Minibinder mutations against a LytTr DNA-binding domain

The starting design was a 90-residue helical minibinder that lay with its first two helices against a LytTr DNA-binding domain-containing protein from Bacteroidota. All structures here were modeled, so every binding effect is a prediction rather than a measurement.

Target: MIFKSEGFSRKLLLKDILYFESIGNDIKVALQNEFIMVPKISISELASHLQHKGFLRIHRSFIINQNQVAAISNHEALIGKISIPVGRSFREAFDHFARQFSAKRLF

Starting design: MTLDEEYEYFKRIFGELERAAAPLLSDPRVREIVEFALSAYDDVADAYFEMRSRRFLGRASPEEVRRAAAFIRGYSEELARLLEEIRRRA

Helix 1 met target H75 and E76. Helix 2 ran from target H75 and R88, past P85, F62 and R60, to a hydrophobic patch formed by I23, F35 and M37. Each trial was compared with the baseline, the best design up to that point. Mutated positions belong to the binder, and target residues are marked as such.

Trial 1. F to Y at position 49 altered a ring that packed on target F62 and P85. When it was introduced into the baseline, predicted binding was weakened, and the complex could not be modeled reliably. The added hydroxyl may have been hard to accommodate against these nonpolar side chains.

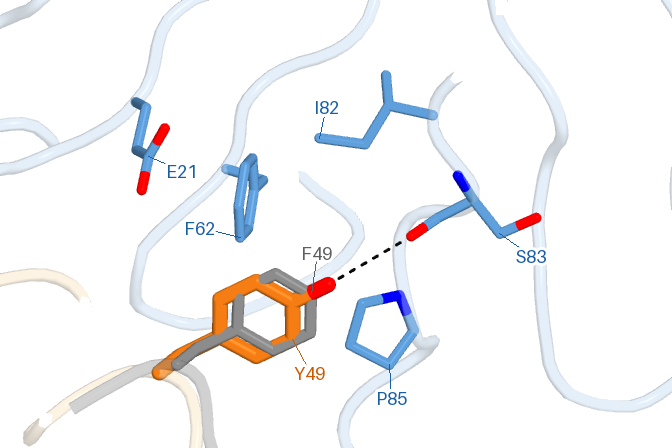
F to Y at position 49 near target F62 and P85, with the old side chain gray, the new one orange and target residues blue. These views use one predicted model apiece and draw its polar contacts as dashes; only those that persist from model to model count as bonds in the text.

Trial 2. Y to D at position 7, E to N at 18 and F to Y at 56 came together. Y7 had grazed target P85, E18 had hydrogen-bonded to and packed on target H75, and F56 had covered the hydrophobic patch. The variant was predicted to associate far less readily than the baseline. Its placement was uncertain, and no mutation could be singled out.

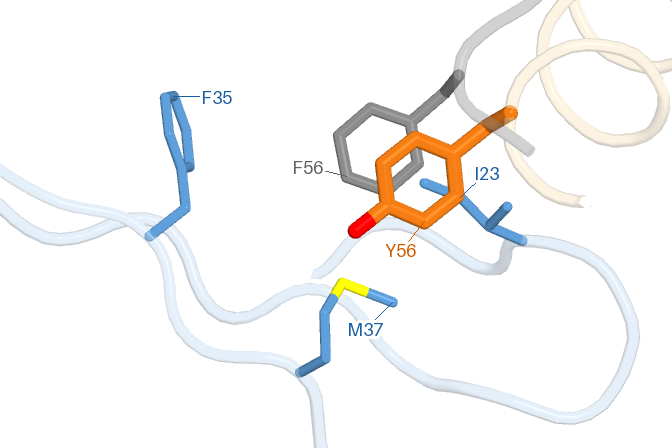
F to Y at position 56, with target I23, F35 and M37.

Trial 3. Y to W at position 7 enlarged the ring that grazed target P85. Predicted recognition of the target was poorer than in the baseline. No dependable arrangement emerged, and so slight an original contact did not explain why.

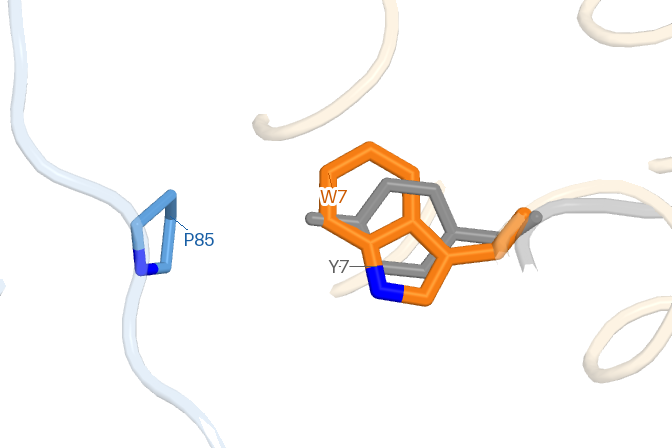
Y to W at position 7, with target P85.

Trial 4. S to G at position 39 was paired with D to I at 46. S39 had brushed target R88, and D46 had formed a salt bridge with target R60. With these mutations, modeled binding was weakened and the pose became uncertain. Isoleucine cannot pair with a charge, and glycine tends to loosen helices, so either could have contributed.

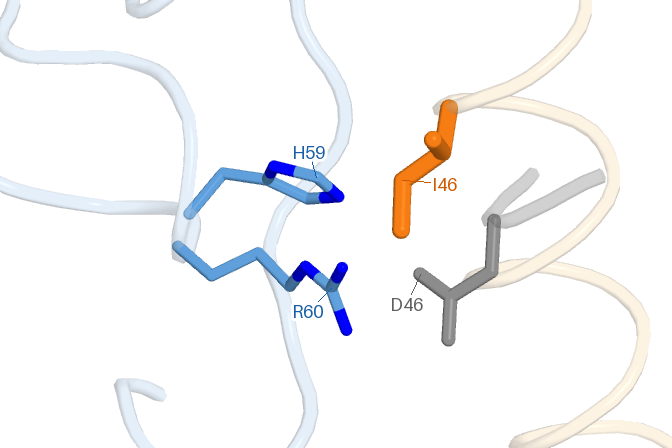
D to I at position 46, with target H59 and R60.

Trial 5. E to A at position 16 replaced a residue with no persistent target contact. The variant was expected to associate about as readily as the baseline and was not kept. Alanine made no lasting contact either, consistent with a position outside the interface.

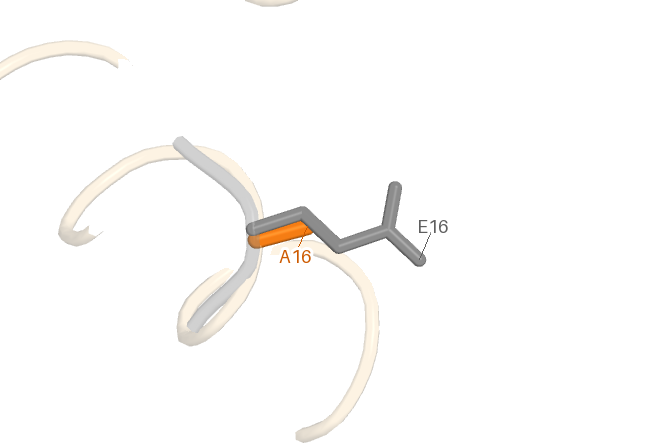
E to A at position 16, with no target residue close enough to draw.

Trial 6. The mutations were A to Y at position 45, R to H at 52 and F to W at 56. A45 had packed on target P85 and F56 on the hydrophobic patch, while R52 had paired with target E21 near the like-charged target K28. Computed recognition was far poorer, with no reliable pose. Crowding by the larger rings and loss of the salt bridge were both plausible causes.

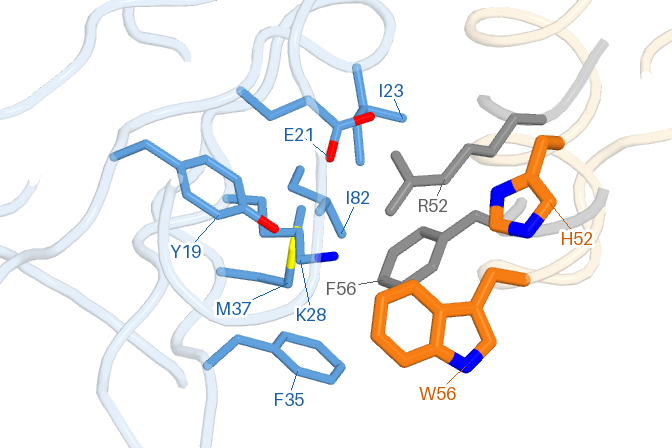
F to W at position 56 and R to H at 52, with target E21, I23, K28, F35 and M37.

Trial 7. R to L at position 52 came with S to V at 53. R52 had paired with target E21, and S53 had lightly touched target I23 and G24. Once both were introduced, predicted binding was greatly weakened. The binder found no clear placement, perhaps because nonpolar side chains now faced the charges of target E21 and K28.

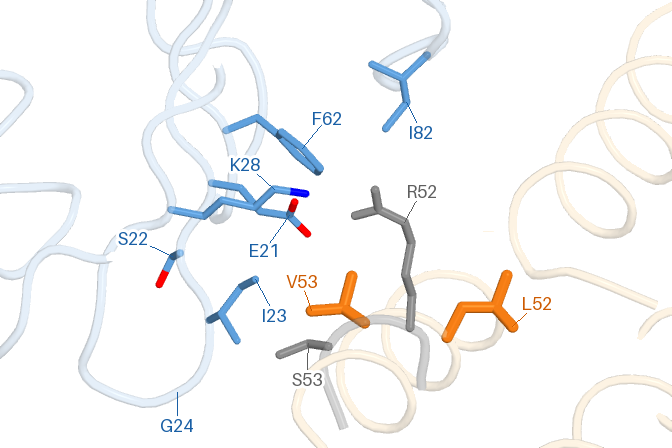
R to L at position 52 and S to V at 53, laid onto the earlier pose beside target E21, I23, G24 and K28.

Trial 8. Y to D at position 41, D to E at 46 and R to Q at 52 were combined. Y41 had packed on target H75 and hydrogen-bonded to its backbone, while D46 and R52 had paired with target R60 and E21. Modeled association was far less favorable, and the pose was unresolved. Losing the ring may have mattered, but its effect was not isolated.

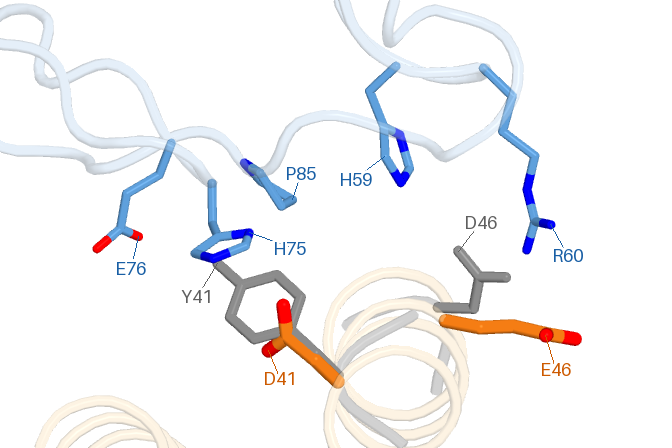
Y to D at position 41 and D to E at 46, laid onto the earlier pose beside target R60, H75 and P85.

Trial 9. E to D at position 18 and D to F at 46 changed residues that met target H75 and R60, respectively. Predicted recognition was poorer, without a trustworthy pose. The shorter acid may have fallen short of the histidine, and phenylalanine could not keep the salt bridge.

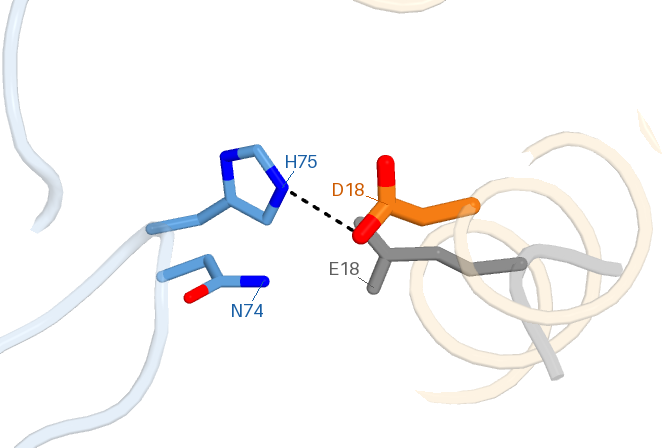
E to D at position 18, with target N74 and H75.

Trial 10. K to I at position 11 replaced the salt-bridge partner of target E76. With it in place, computed binding was weakened and the binder's placement became doubtful. Because this mutation stood alone, it suggested that the long, positive side chain helped hold helix 1 against the target.

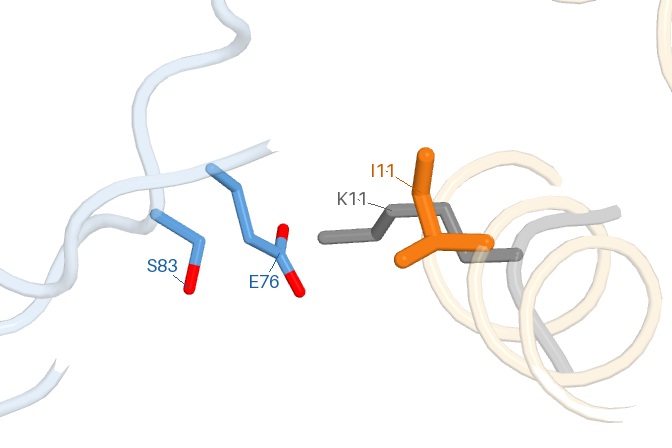
K to I at position 11, with target E76 and S83.

Trial 11. The mutations were E to R at position 18, L to F at 38 and A to T at 45. E18 had bonded to target H75, L38 had grazed it, and A45 had packed on target P85. The variant was predicted to associate about as readily as the baseline and was not kept. R18 hydrogen-bonded to target N74 and H75, F38 brushed target R88 and R91, and T45 stayed on target P85. Binder S53 gained packing on target I23 and a hydrogen bond to the target G24 backbone. Position 18 apparently did not require an acid.

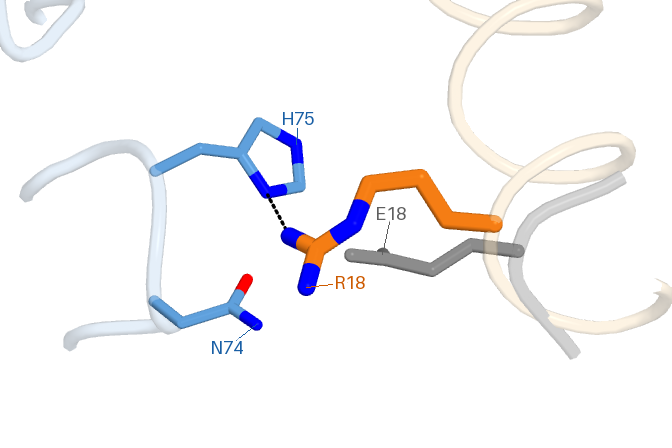
E to R at position 18, with target N74 and H75.

Trial 12. D to S at position 46, R to N at 52 and L to H at 57 replaced the partners of target R60, E21 and I23, respectively. Modeled recognition was far poorer, and no convincing complex formed. Giving up charge pairing and hydrophobic packing together was probably too costly.

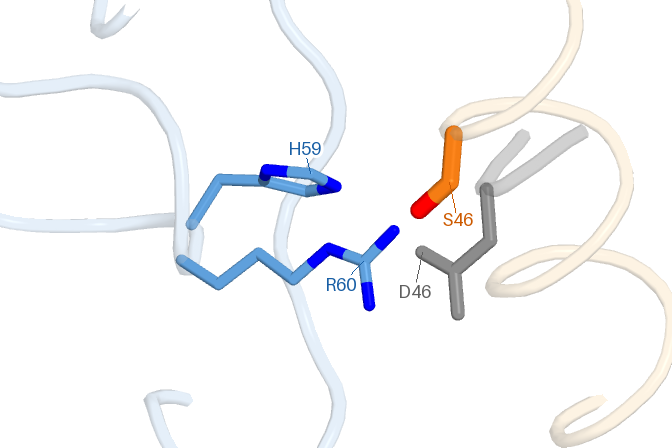
D to S at position 46, with target H59 and R60.

Trial 13. Y to L at position 7, L to D at 38 and Y to R at 41 came together. Y7 and L38 had grazed target P85 and H75, respectively, and Y41 had packed on and bonded to the latter. With all three introduced, predicted binding was greatly weakened and the pose was uncertain. Charges may have suited this region less well than the packing side chains they replaced.

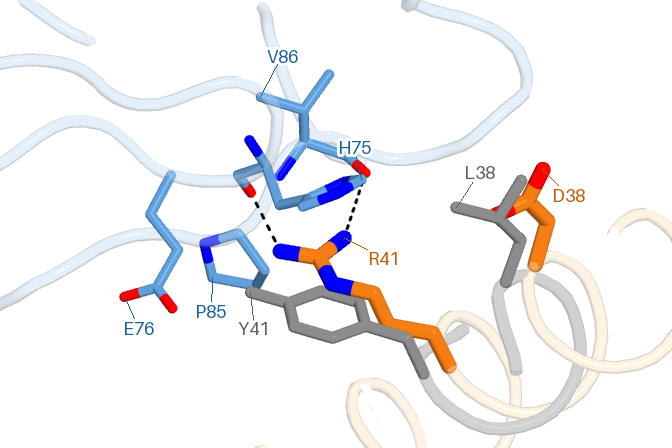
Y to R at position 41 and L to D at 38, with target H75, E76, P85 and V86.

Trial 14. Y to W at position 41 enlarged the ring that packed on target H75 and bonded to its backbone. The variant was predicted to associate more readily and became the baseline. W41 packed on target H75, E76 and P85 and hydrogen-bonded to the target V86 backbone. The indole probably filled the site better while still offering a donor. At target R88, binder E35 gained a salt bridge, and binder D42 traded its own for a backbone hydrogen bond.

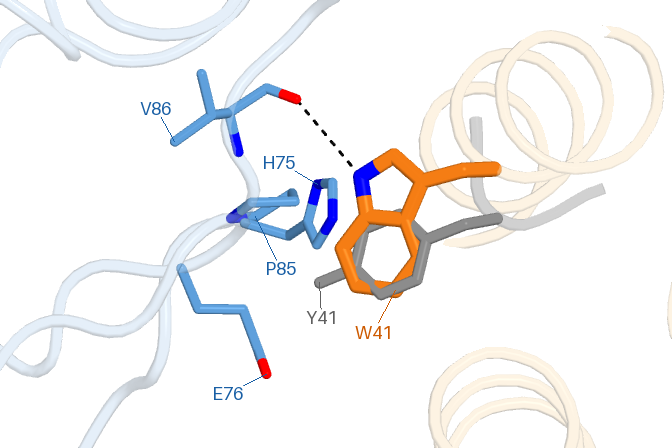
Y to W at position 41, with target H75, E76, P85 and V86.

Trial 15. G to Y at position 15 was paired with S to T at 39. G15 had made no lasting contact, and S39 had brushed target R88. Computed recognition improved, and both mutations were carried forward. Y15 packed on target S73, H75 and E76 and hydrogen-bonded to S73 and E76, while T39 still only brushed target R88. The tyrosine was the likelier contributor, though it was not tested alone.

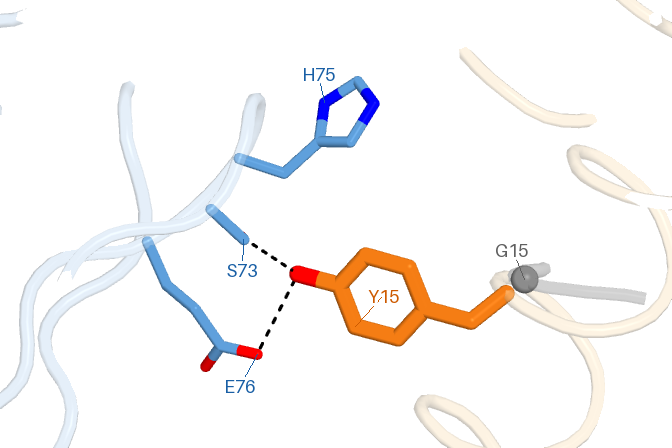
G to Y at position 15, with target S73, H75 and E76.

Trial 16. Y to V at position 7 shrank the side chain grazing target P85. When it was introduced into the baseline, predicted binding was weakened. V7 made no steady target contact. Since tryptophan had also fared worse, tyrosine may have had the best size, possibly for supporting the binder's own fold.

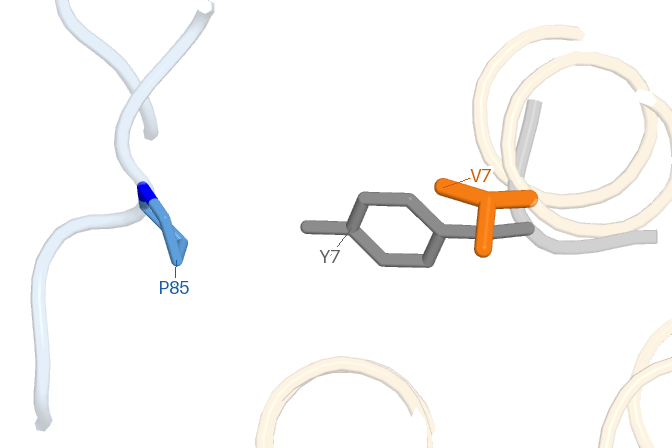
Y to V at position 7, with target P85.

Trial 17. A to T at position 45, D to N at 46 and E to D at 50 were combined. A45 had packed on target P85, D46 had paired with target R60, and E50 had grazed that arginine. The variant was expected to associate more readily and became the baseline. T45 and N46 both hydrogen-bonded to target H59 while packing on target P85 and R60, respectively, and D50 took over the salt bridge. Binder S53 gained the contacts seen in trial 11, and Y15 stopped packing on target S73. The trio seemed to engage the histidine without abandoning the arginine.

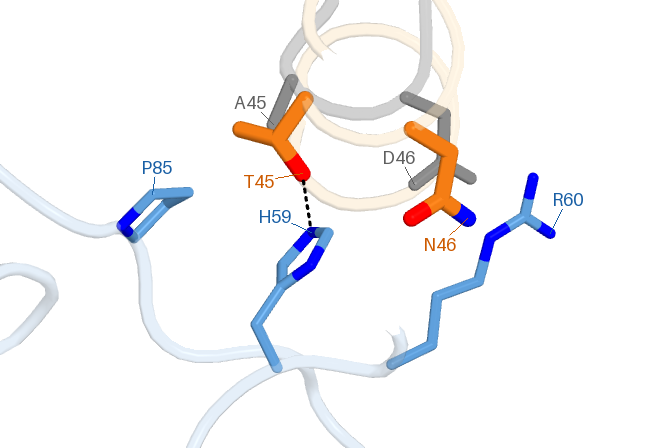
D to N at position 46 and A to T at 45, with target H59, R60 and P85.

Trial 18. The mutations were Y to F at position 15, E to D at 35 and N to R at 46. Y15 had bonded to target S73 and E76, E35 had paired with target R88, and N46 had met target H59 and R60. Predicted recognition was poorer than in the baseline. F15 kept only its packing on target H75, while D35 retained the salt bridge. R46 lost the bond to target H59 and put a positive charge against target R60, and binder S53 lost its backbone bond. Lost hydrogen bonds and repulsion probably both contributed.

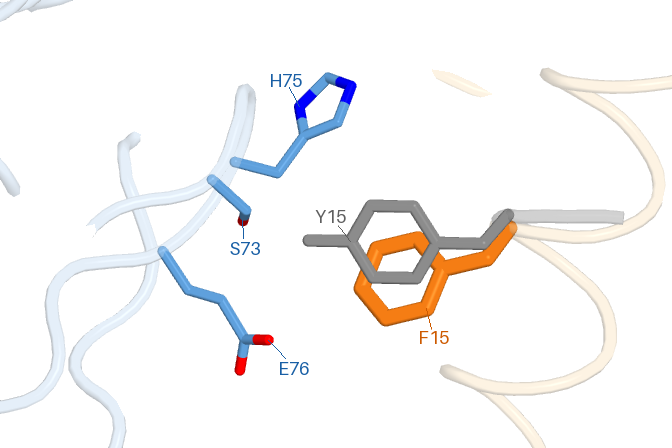
Y to F at position 15, with target S73, H75 and E76.

The best design was that of trial 17, carrying Y15, T39, W41, T45, N46 and D50. Its interface was modeled confidently, and it was predicted to bind far better than the start.

Final design: MTLDEEYEYFKRIFYELERAAAPLLSDPRVREIVEFALTAWDDVTNAYFDMRSRRFLGRASPEEVRRAAAFIRGYSEELARLLEEIRRRA

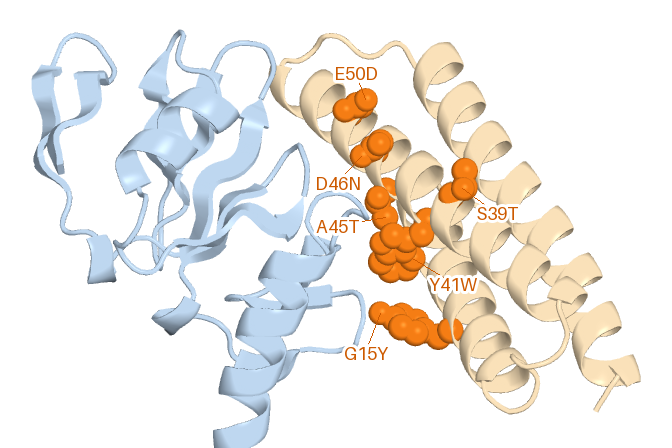
The final complex, with the target pale blue, the binder pale orange and side chains that differ from the start as orange spheres.

The predictions favored aromatic residues around target H75 and E76: tryptophan at binder position 41 and a hydrogen-bonding tyrosine at 15, alongside F14, a long polar residue at 18 and a positive K11. Target H59 and R60 suited small polar residues at binder positions 45 and 46 with an acid at 50, and target R88 was met by binder E35, L38 and D42. Nonpolar surfaces were covered by binder F49 on target F62 and P85, and by binder F56 and L57 on the patch around target I23.

The predictions argued against adding a hydroxyl at 49, putting isoleucine at 11 or resizing Y7. Less certainly, because the mutations came in groups, they disfavored a charge at 41, a hydrophobic or positive residue at 46, and replacing F56 or R52, although R52 no longer paired with target E21 in the final model.